# Editing a minibinder against a bacterial glutathione S-transferase domain

Our target is a glutathione S-transferase domain from bacteria.

Target sequence: MLLHIISPTEWQQAVAAGEYRPASLADEGFIHCSTPEQVLTPANSFYRGQANLQLLCIDPALLNAKLVYEDCYETGMQFPHIYGPLNLDAVYKIVEFPVNSDGTFDLPKLD

Starting binder: GPEEDARTYEQLRREVEEALRILEARGPNSKAYRMLREGSERLFQKYERGEITIKMLARRIRRLAQFALNM

Backbone model:
Amino acid sequence: MLLHIISPTEWQQAVAAGEYRPASLADEGFIHCSTPEQVLTPANSFYRGQANLQLLCIDPALLNAKLVYEDCYETGMQFPHIYGPLNLDAVYKIVEFPVNSDGTFDLPKLD
Amino acid sequence: GPEEDARTYEQLRREVEEALRILEARGPNSKAYRMLREGSERLFQKYERGEITIKMLARRIRRLAQFALNM
Repeated sequence: MLLHIISPTEWQQAVAAGEYRPASLADEGFIHCSTPEQVLTPANSFYRGQANLQLLCIDPALLNAKLVYEDCYETGMQFPHIYGPLNLDAVYKIVEFPVNSDGTFDLPKLD
Repeated sequence: GPEEDARTYEQLRREVEEALRILEARGPNSKAYRMLREGSERLFQKYERGEITIKMLARRIRRLAQFALNM
């Protein structure tokens, strides 16, 4: 499975539009994703202290756009990137992603 | 233009050096320090080879630095 951090507002906009096109798609050419083993890395680095987030659970076999595992940021880790809009039928579950009182995150139950 | 891009390039170099200074002050030769130093140099080289734009370089450098500082 792939995970994507999103706000409820962004998800509602994607539902109304019929597909998800975050700013990174225009700015970098791809949508940022993580595996469950990776998701806390971007969460704690880039989303620290942010409330009211969700995780999209994505089935990579259902993606219309190309999926590439790569290290664009030279972190030493390869992350899954979706090179095109996210088709909404690839999203099979949405879970709440609550922030801890210290601003960090824990991996929620994904089952 | 080329002159604006050169100024942005030098600014990004200074941002990396400041982040490296902060990381080194927290502890010598950390994993975060080495990752930022080595990873940023590879990103600058990709830009110099024309593989990424100045806008992509700026975004990637800043994201790498933020990641390292928050490790």

Every structure and outcome here comes from computational prediction, and no binding has been measured.

## F67V

We begin with F67V, in the binder's third helix, and predicted binding stays about the same. Phe67 rests against the target's Thr41, Thr75 and Met77. The smaller valine keeps Thr75, gives up the others and touches the target's Phe46, so an aromatic ring seems dispensable here. The starting design remains our parent, the best design so far, on which the next edit is made.

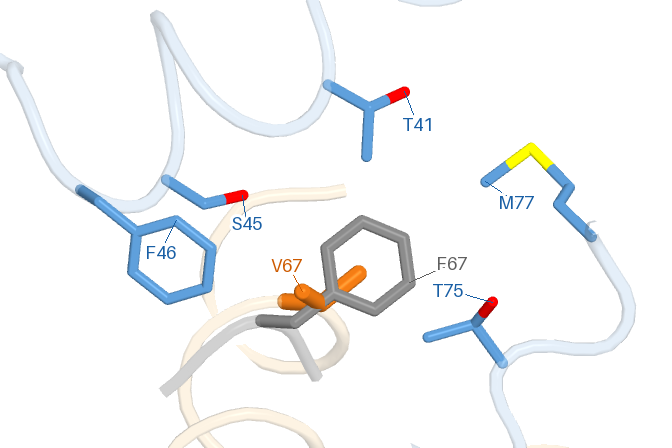
F67V beside the target's Thr41, Phe46, Thr75 and Met77, with the old side chain in gray, the new one in orange and target residues in blue. These views use one predicted model apiece and draw its polar contacts as dashes; the description keeps to bonds found in a majority of the models.

## R63M

One turn back along that helix, R63M gives a predicted binder on a par with the parent. Arg63 lies against the target's His32, Phe46 and Tyr73, and methionine retains Phe46 and Tyr73. This suggests that the positive charge is not essential among these aromatic rings. We keep the parent.

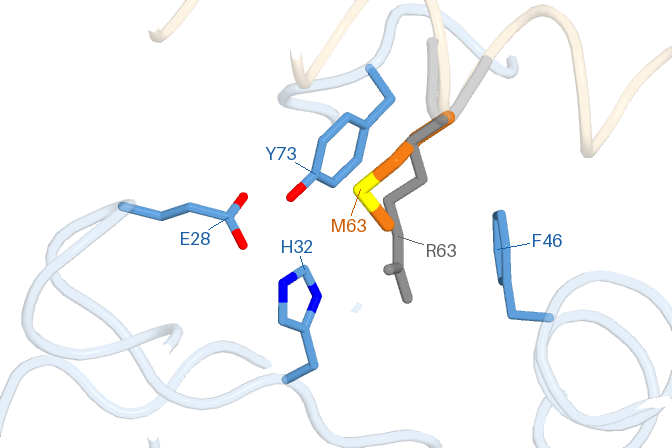
R63M with the target's Glu28, His32, Phe46 and Tyr73.

## M35H and L43V

Made together in the second helix, M35H and L43V give a far poorer predicted binder. In the parent, Met35 meets the target's Thr75, and Leu43 meets the neighboring Glu74. After the edits, the binder can no longer be placed reliably. Losing hydrophobic cover over this target loop is a plausible cause, but we cannot assign it to either edit.

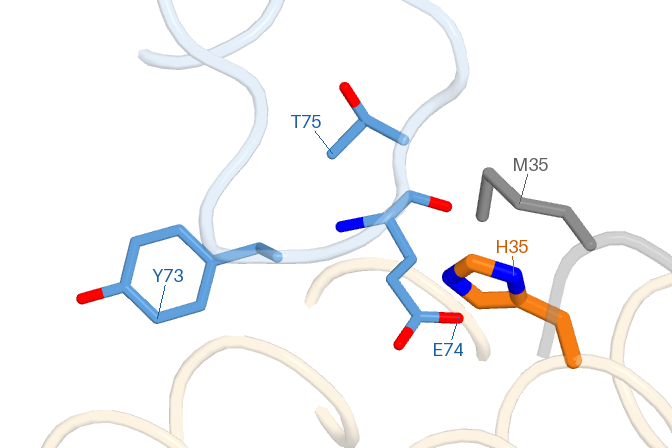
M35H near the target's Tyr73, Glu74 and Thr75.

## G39K

With G39K, also in the second helix, the design is a much poorer predicted binder. Gly39 only grazes the target's Glu74, and the lysine version has no dependable bound arrangement. A residue with so little contact can still matter: glycine may simply leave room for the target's loop.

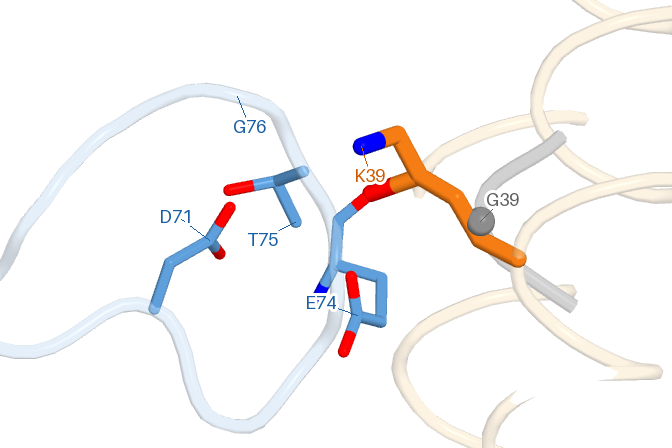
G39K alongside the target's Asp71, Glu74, Thr75 and Gly76.

## Q66W

Back in the third helix, Q66W makes a poorer predicted binder. Gln66 forms a hydrogen bond to the backbone of the target's Ser45 and leans on Phe46 next to it. The tryptophan complex is too uncertain for us to read its contacts, though a bulky ring may fit badly where a polar group meets the target's helix.

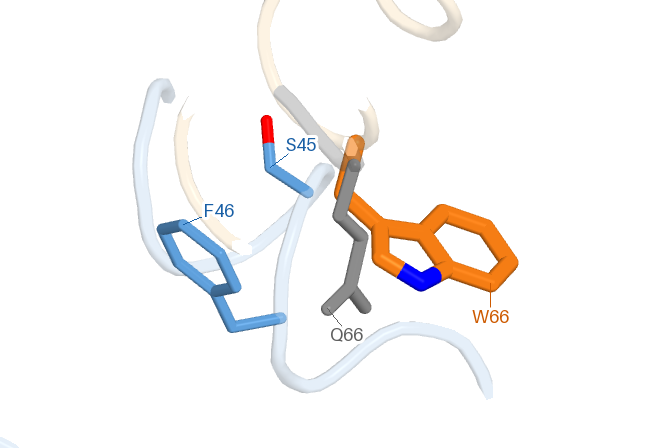
Q66W next to the target's Ser45 and Phe46.

## R63F

The edit R63F produces a better predicted binder. Phenylalanine gives up arginine's contact with the target's His32, keeps Phe46 and Tyr73, and adds Thr75 and Phe79. Since methionine makes little difference, the benefit probably comes from fitting a ring among the target's aromatic residues, more than from removing a charge. The gain comes even though the binder's Gln66 and Asn70 lose their hydrogen bonds to the target's Ser45 backbone. This design becomes the parent.

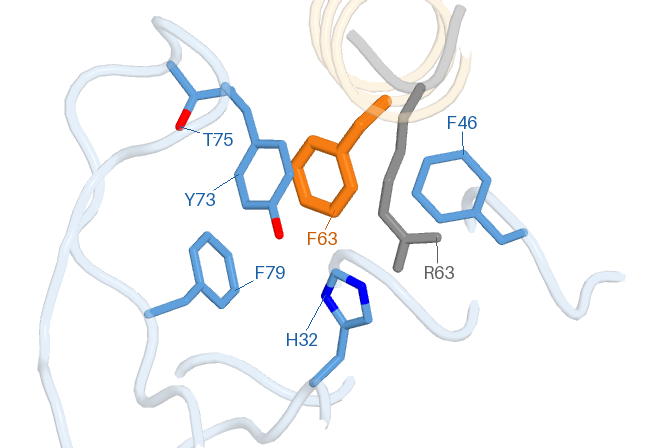
R63F among the target's His32, Phe46, Tyr73, Thr75 and Phe79.

## L43M

On this parent, L43M yields a poorer predicted binder. Methionine keeps leucine's contact with the target's Glu74 and reaches Tyr73 as well. However, the binder's Lys46 loses its salt bridge to Glu74, and its Arg59 shifts from the target's Glu28 to Phe46. The longer side chain may disturb how the helices sit, and Leu43 stays.

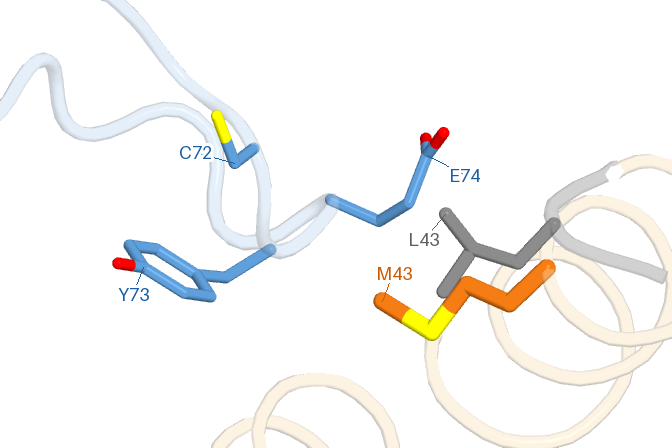
L43M with the target's Cys72, Tyr73 and Glu74.

## R62V

Next comes R62V, in the third helix, and the design is neither a better nor a poorer predicted binder. Arg62 hardly reaches the target's Phe46, whereas valine settles against it. An added hydrophobic contact does not always bring a benefit, and we leave this edit behind.

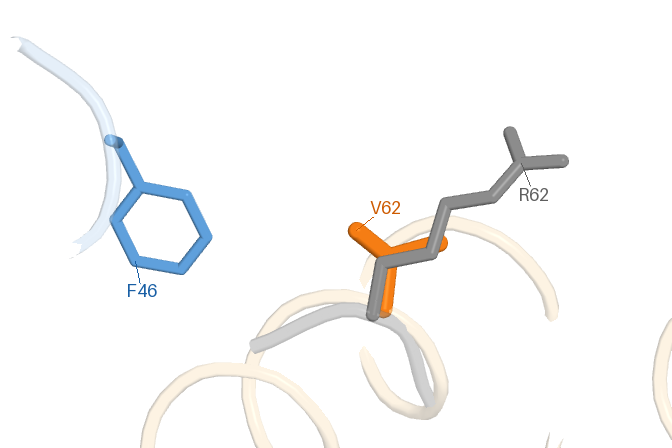
R62V beside the target's Phe46.

## Q66D

With Q66D we get a better predicted binder. In the parent, Gln66 touches the target's Ser45 and Phe46 without a hydrogen bond. Aspartate lets go of Phe46 but hydrogen-bonds to Ser45, so a short, charged acceptor appears to suit this spot. Elsewhere, the binder's Lys46 loses its salt bridge to the target's Glu74, and Arg59 moves from the target's Glu28 to Phe46. The same shifts accompany L43M, so they alone cannot explain either outcome. We carry Q66D forward with R63F.

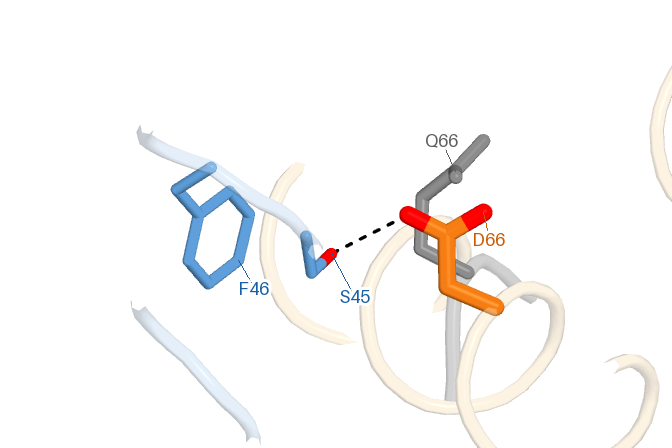
Q66D with the target's Ser45 and Phe46.

## N70S

Near the binder's C-terminus, N70S leaves predicted binding essentially unchanged. Asn70 has no lasting contact with the target in this parent, and serine makes none either. The exchange of polar side chains seems to go unnoticed at the interface, and the parent stands.

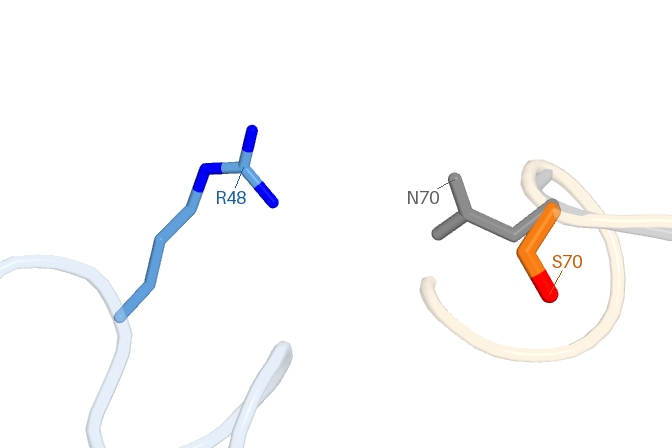
N70S and the target's Arg48.

## E17A

Over in the first helix, E17A gives a comparable predicted binder. Neither glutamate nor alanine engages the target steadily, which probably explains why removing the charge matters so little. We keep Glu17.

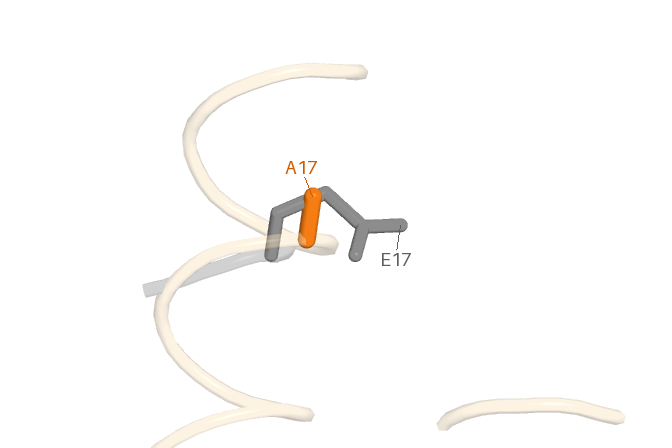
E17A on the binder, with no target residue close enough to be drawn.

## L43S

Putting in L43S makes the design a far poorer predicted binder. Leu43 lies against the target's Glu74, and with serine there is no trustworthy placement of the binder. Remember that glutamate has a nonpolar stem beneath its charge. Leucine can cover such a surface, while a small polar serine probably cannot.

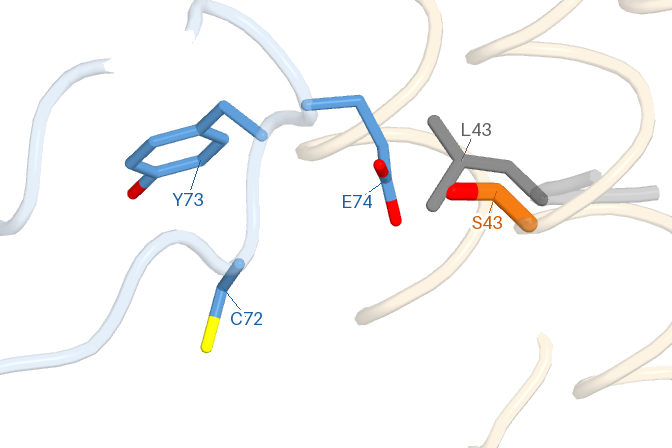
L43S near the target's Cys72, Tyr73 and Glu74.

## L43F

At the same position, L43F gives a much poorer predicted binder. The ring reaches beyond the target's Glu74 to Cys72 and Tyr73, and the binder's Arg59 gains a hydrogen bond to that tyrosine. Yet the binder's Arg42 and Arg60 stop resting against Glu74 and Cys72, respectively. Phenylalanine may win its contacts by crowding its neighbors. Taken with methionine and serine, it suggests that leucine's shape matters as well as its hydrophobicity.

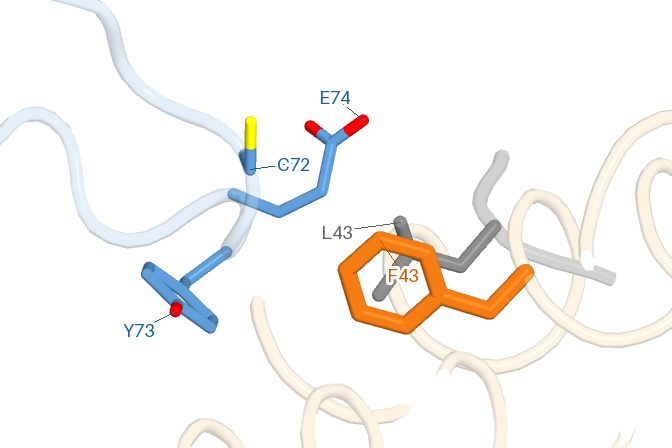
L43F beside the target's Cys72, Tyr73 and Glu74.

## D66N

Turning the acid into an amide, D66N results in a poorer predicted binder. Both side chains touch the target's Ser45 and hydrogen-bond to it, asparagine doing so through the serine's backbone. Because they are nearly the same size, the difference likely lies in charge or hydrogen-bond geometry. That reading also fits aspartate's advantage over glutamine, and Asp66 stays.

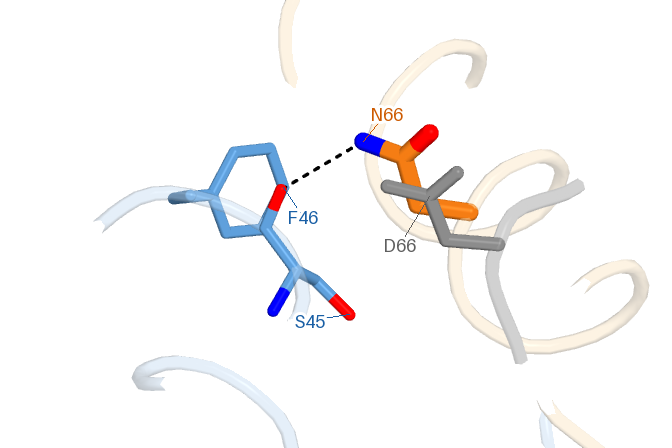
D66N alongside the target's Ser45 and Phe46.

## F63I

The design carrying F63I is a far poorer predicted binder. In the current parent, Phe63 nestles among the target's Thr41, Pro42, Phe46, Tyr73, Thr75 and Phe79. Isoleucine reaches only Phe46 and Tyr73, just as methionine does. Being hydrophobic is apparently not enough, and a short, branched side chain seems to leave much of this pocket empty.

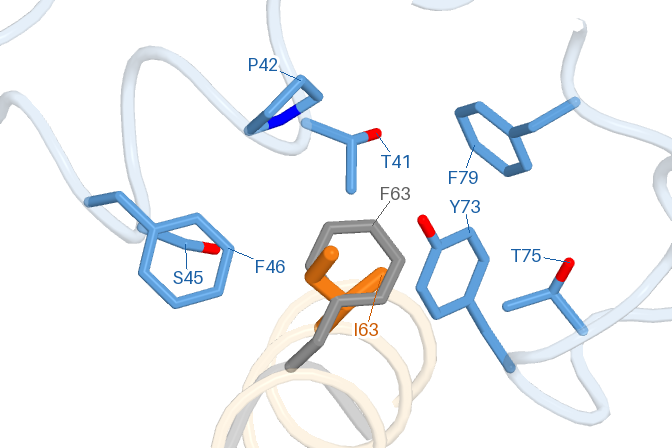
F63I amid the target's Thr41, Pro42, Phe46, Tyr73, Thr75 and Phe79.

## L64K

One residue along, L64K leaves us with a much poorer predicted binder. Leu64 sits against the target's Glu74, so you might expect lysine to offer a salt bridge. Instead, the prediction fails to settle on a complex. One likely reason is that this position is too enclosed for a long, charged side chain.

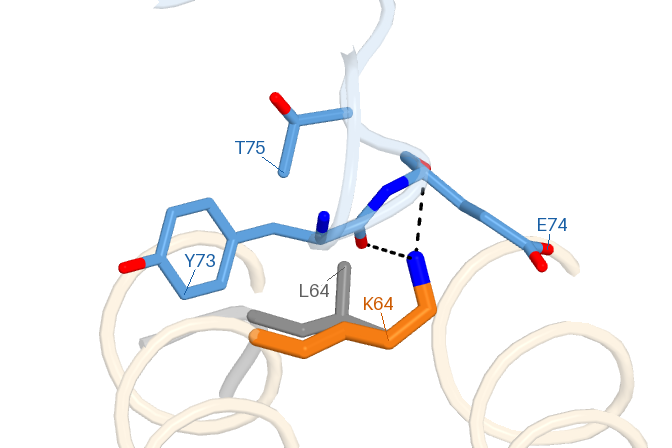
L64K with the target's Tyr73, Glu74 and Thr75.

## G39Y

In the second helix, G39Y makes a far poorer predicted binder. Where glycine just brushes the target's Glu74, tyrosine leaves the binder's position uncertain. Lysine and tyrosine differ greatly in chemistry but fare alike, which points to bulk as the problem.

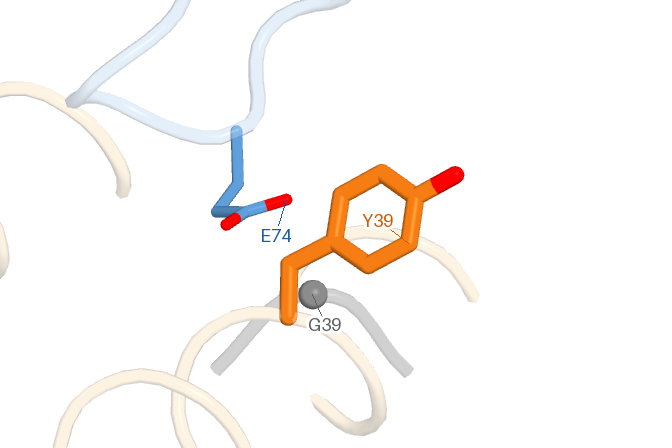
G39Y next to the target's Glu74.

## L64V

With L64V, the design is a poorer predicted binder. Valine keeps leucine's contact with the target's Glu74 and adds Thr75, while the binder's Phe63 picks up the target's Ser45. These contacts do not explain the loss. Valine's lower preference for helices might contribute, and we retain Leu64.

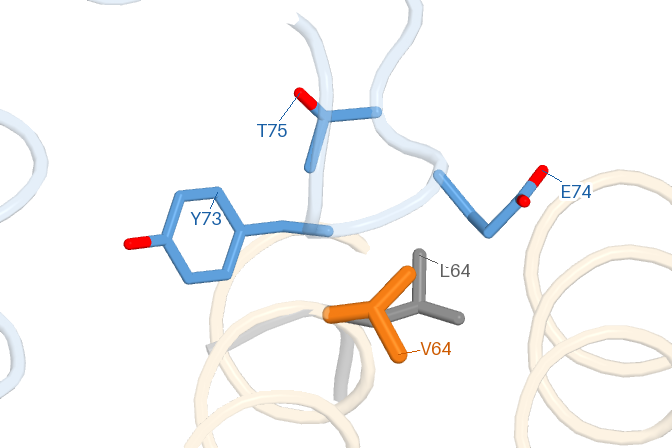
L64V near the target's Tyr73, Glu74 and Thr75.

## R60W and F67V

Combined in the third helix, R60W and F67V give a better predicted binder. Tryptophan keeps Arg60's contacts with the target's Cys72 and Tyr73, adds Phe30 and hydrogen-bonds to Glu28. An indole offers both a broad face and an NH donor, a plausible match for aromatic residues beside an acid. Val67 stays against the target's Thr75 and Met77 but loses Thr41.

Around them, the binder's Lys46 regains its salt bridge to the target's Glu74, while Phe63 and Leu64 add contacts with the target's Ser45 and Thr75, respectively. F67V alone makes little difference on the starting design, but that is a different parent and R60W is never tried alone, so we credit the pair. Both edits are kept.

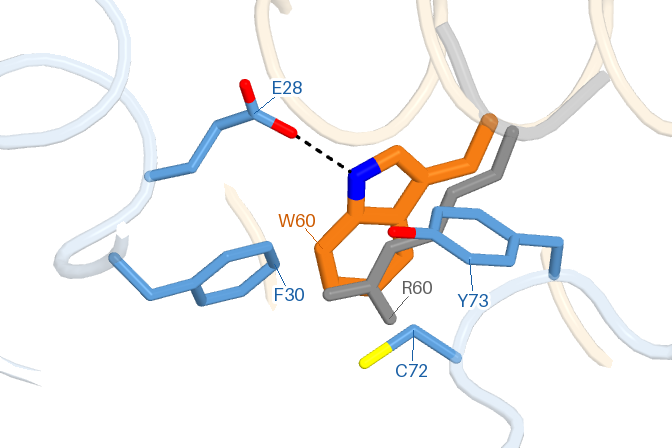
R60W with the target's Glu28, Phe30, Cys72 and Tyr73.

## R60W, F63, D66 and V67 together

The best design overall carries R60W, R63F, Q66D and F67V, and it is a far better predicted binder than the start.

Final binder: GPEEDARTYEQLRREVEEALRILEARGPNSKAYRMLREGSERLFQKYERGEITIKMLARWIRFLADVALNM

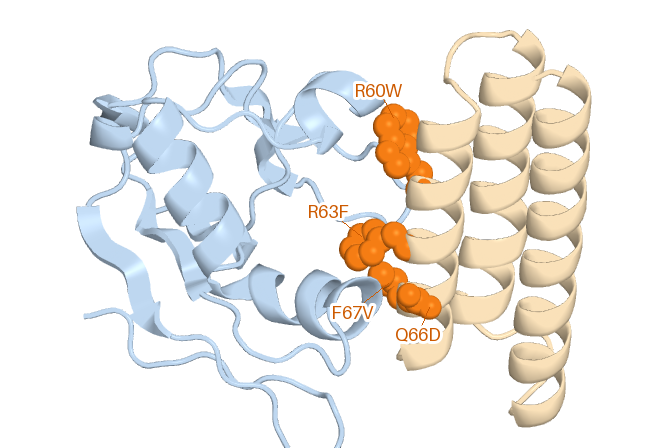
The whole final complex, with the target in pale blue, the binder in pale orange and the side chains that differ from the start as orange spheres.

So what does this target want from a binder? The predictions favor an interface carried by the second and third helices. On the third, they favor phenylalanine at 63, in the pocket around the target's Phe46, Tyr73 and Phe79, along with leucine at 64 and aspartate at 66, the latter hydrogen-bonded to the target's Ser45. Tryptophan at 60 and valine at 67 are favored as a pair. On the second helix, they favor glycine at 39 and leucine at 43, both by the target's Glu74.

The final model also has salt bridges from the binder's Arg42 and Lys46 to the target's Glu74, and from its Lys55 and Arg59 to the target's Asp27 and Glu28, though no edit tests these directly. The edits at binder positions 17, 62 and 70 make little difference.

As for what to avoid in the binder, the predictions argue against bulk at 39, against small polar, longer or aromatic replacements at 43, and against losing the ring at 63. They also disfavor lysine or valine at 64, and an amide or a large ring at 66.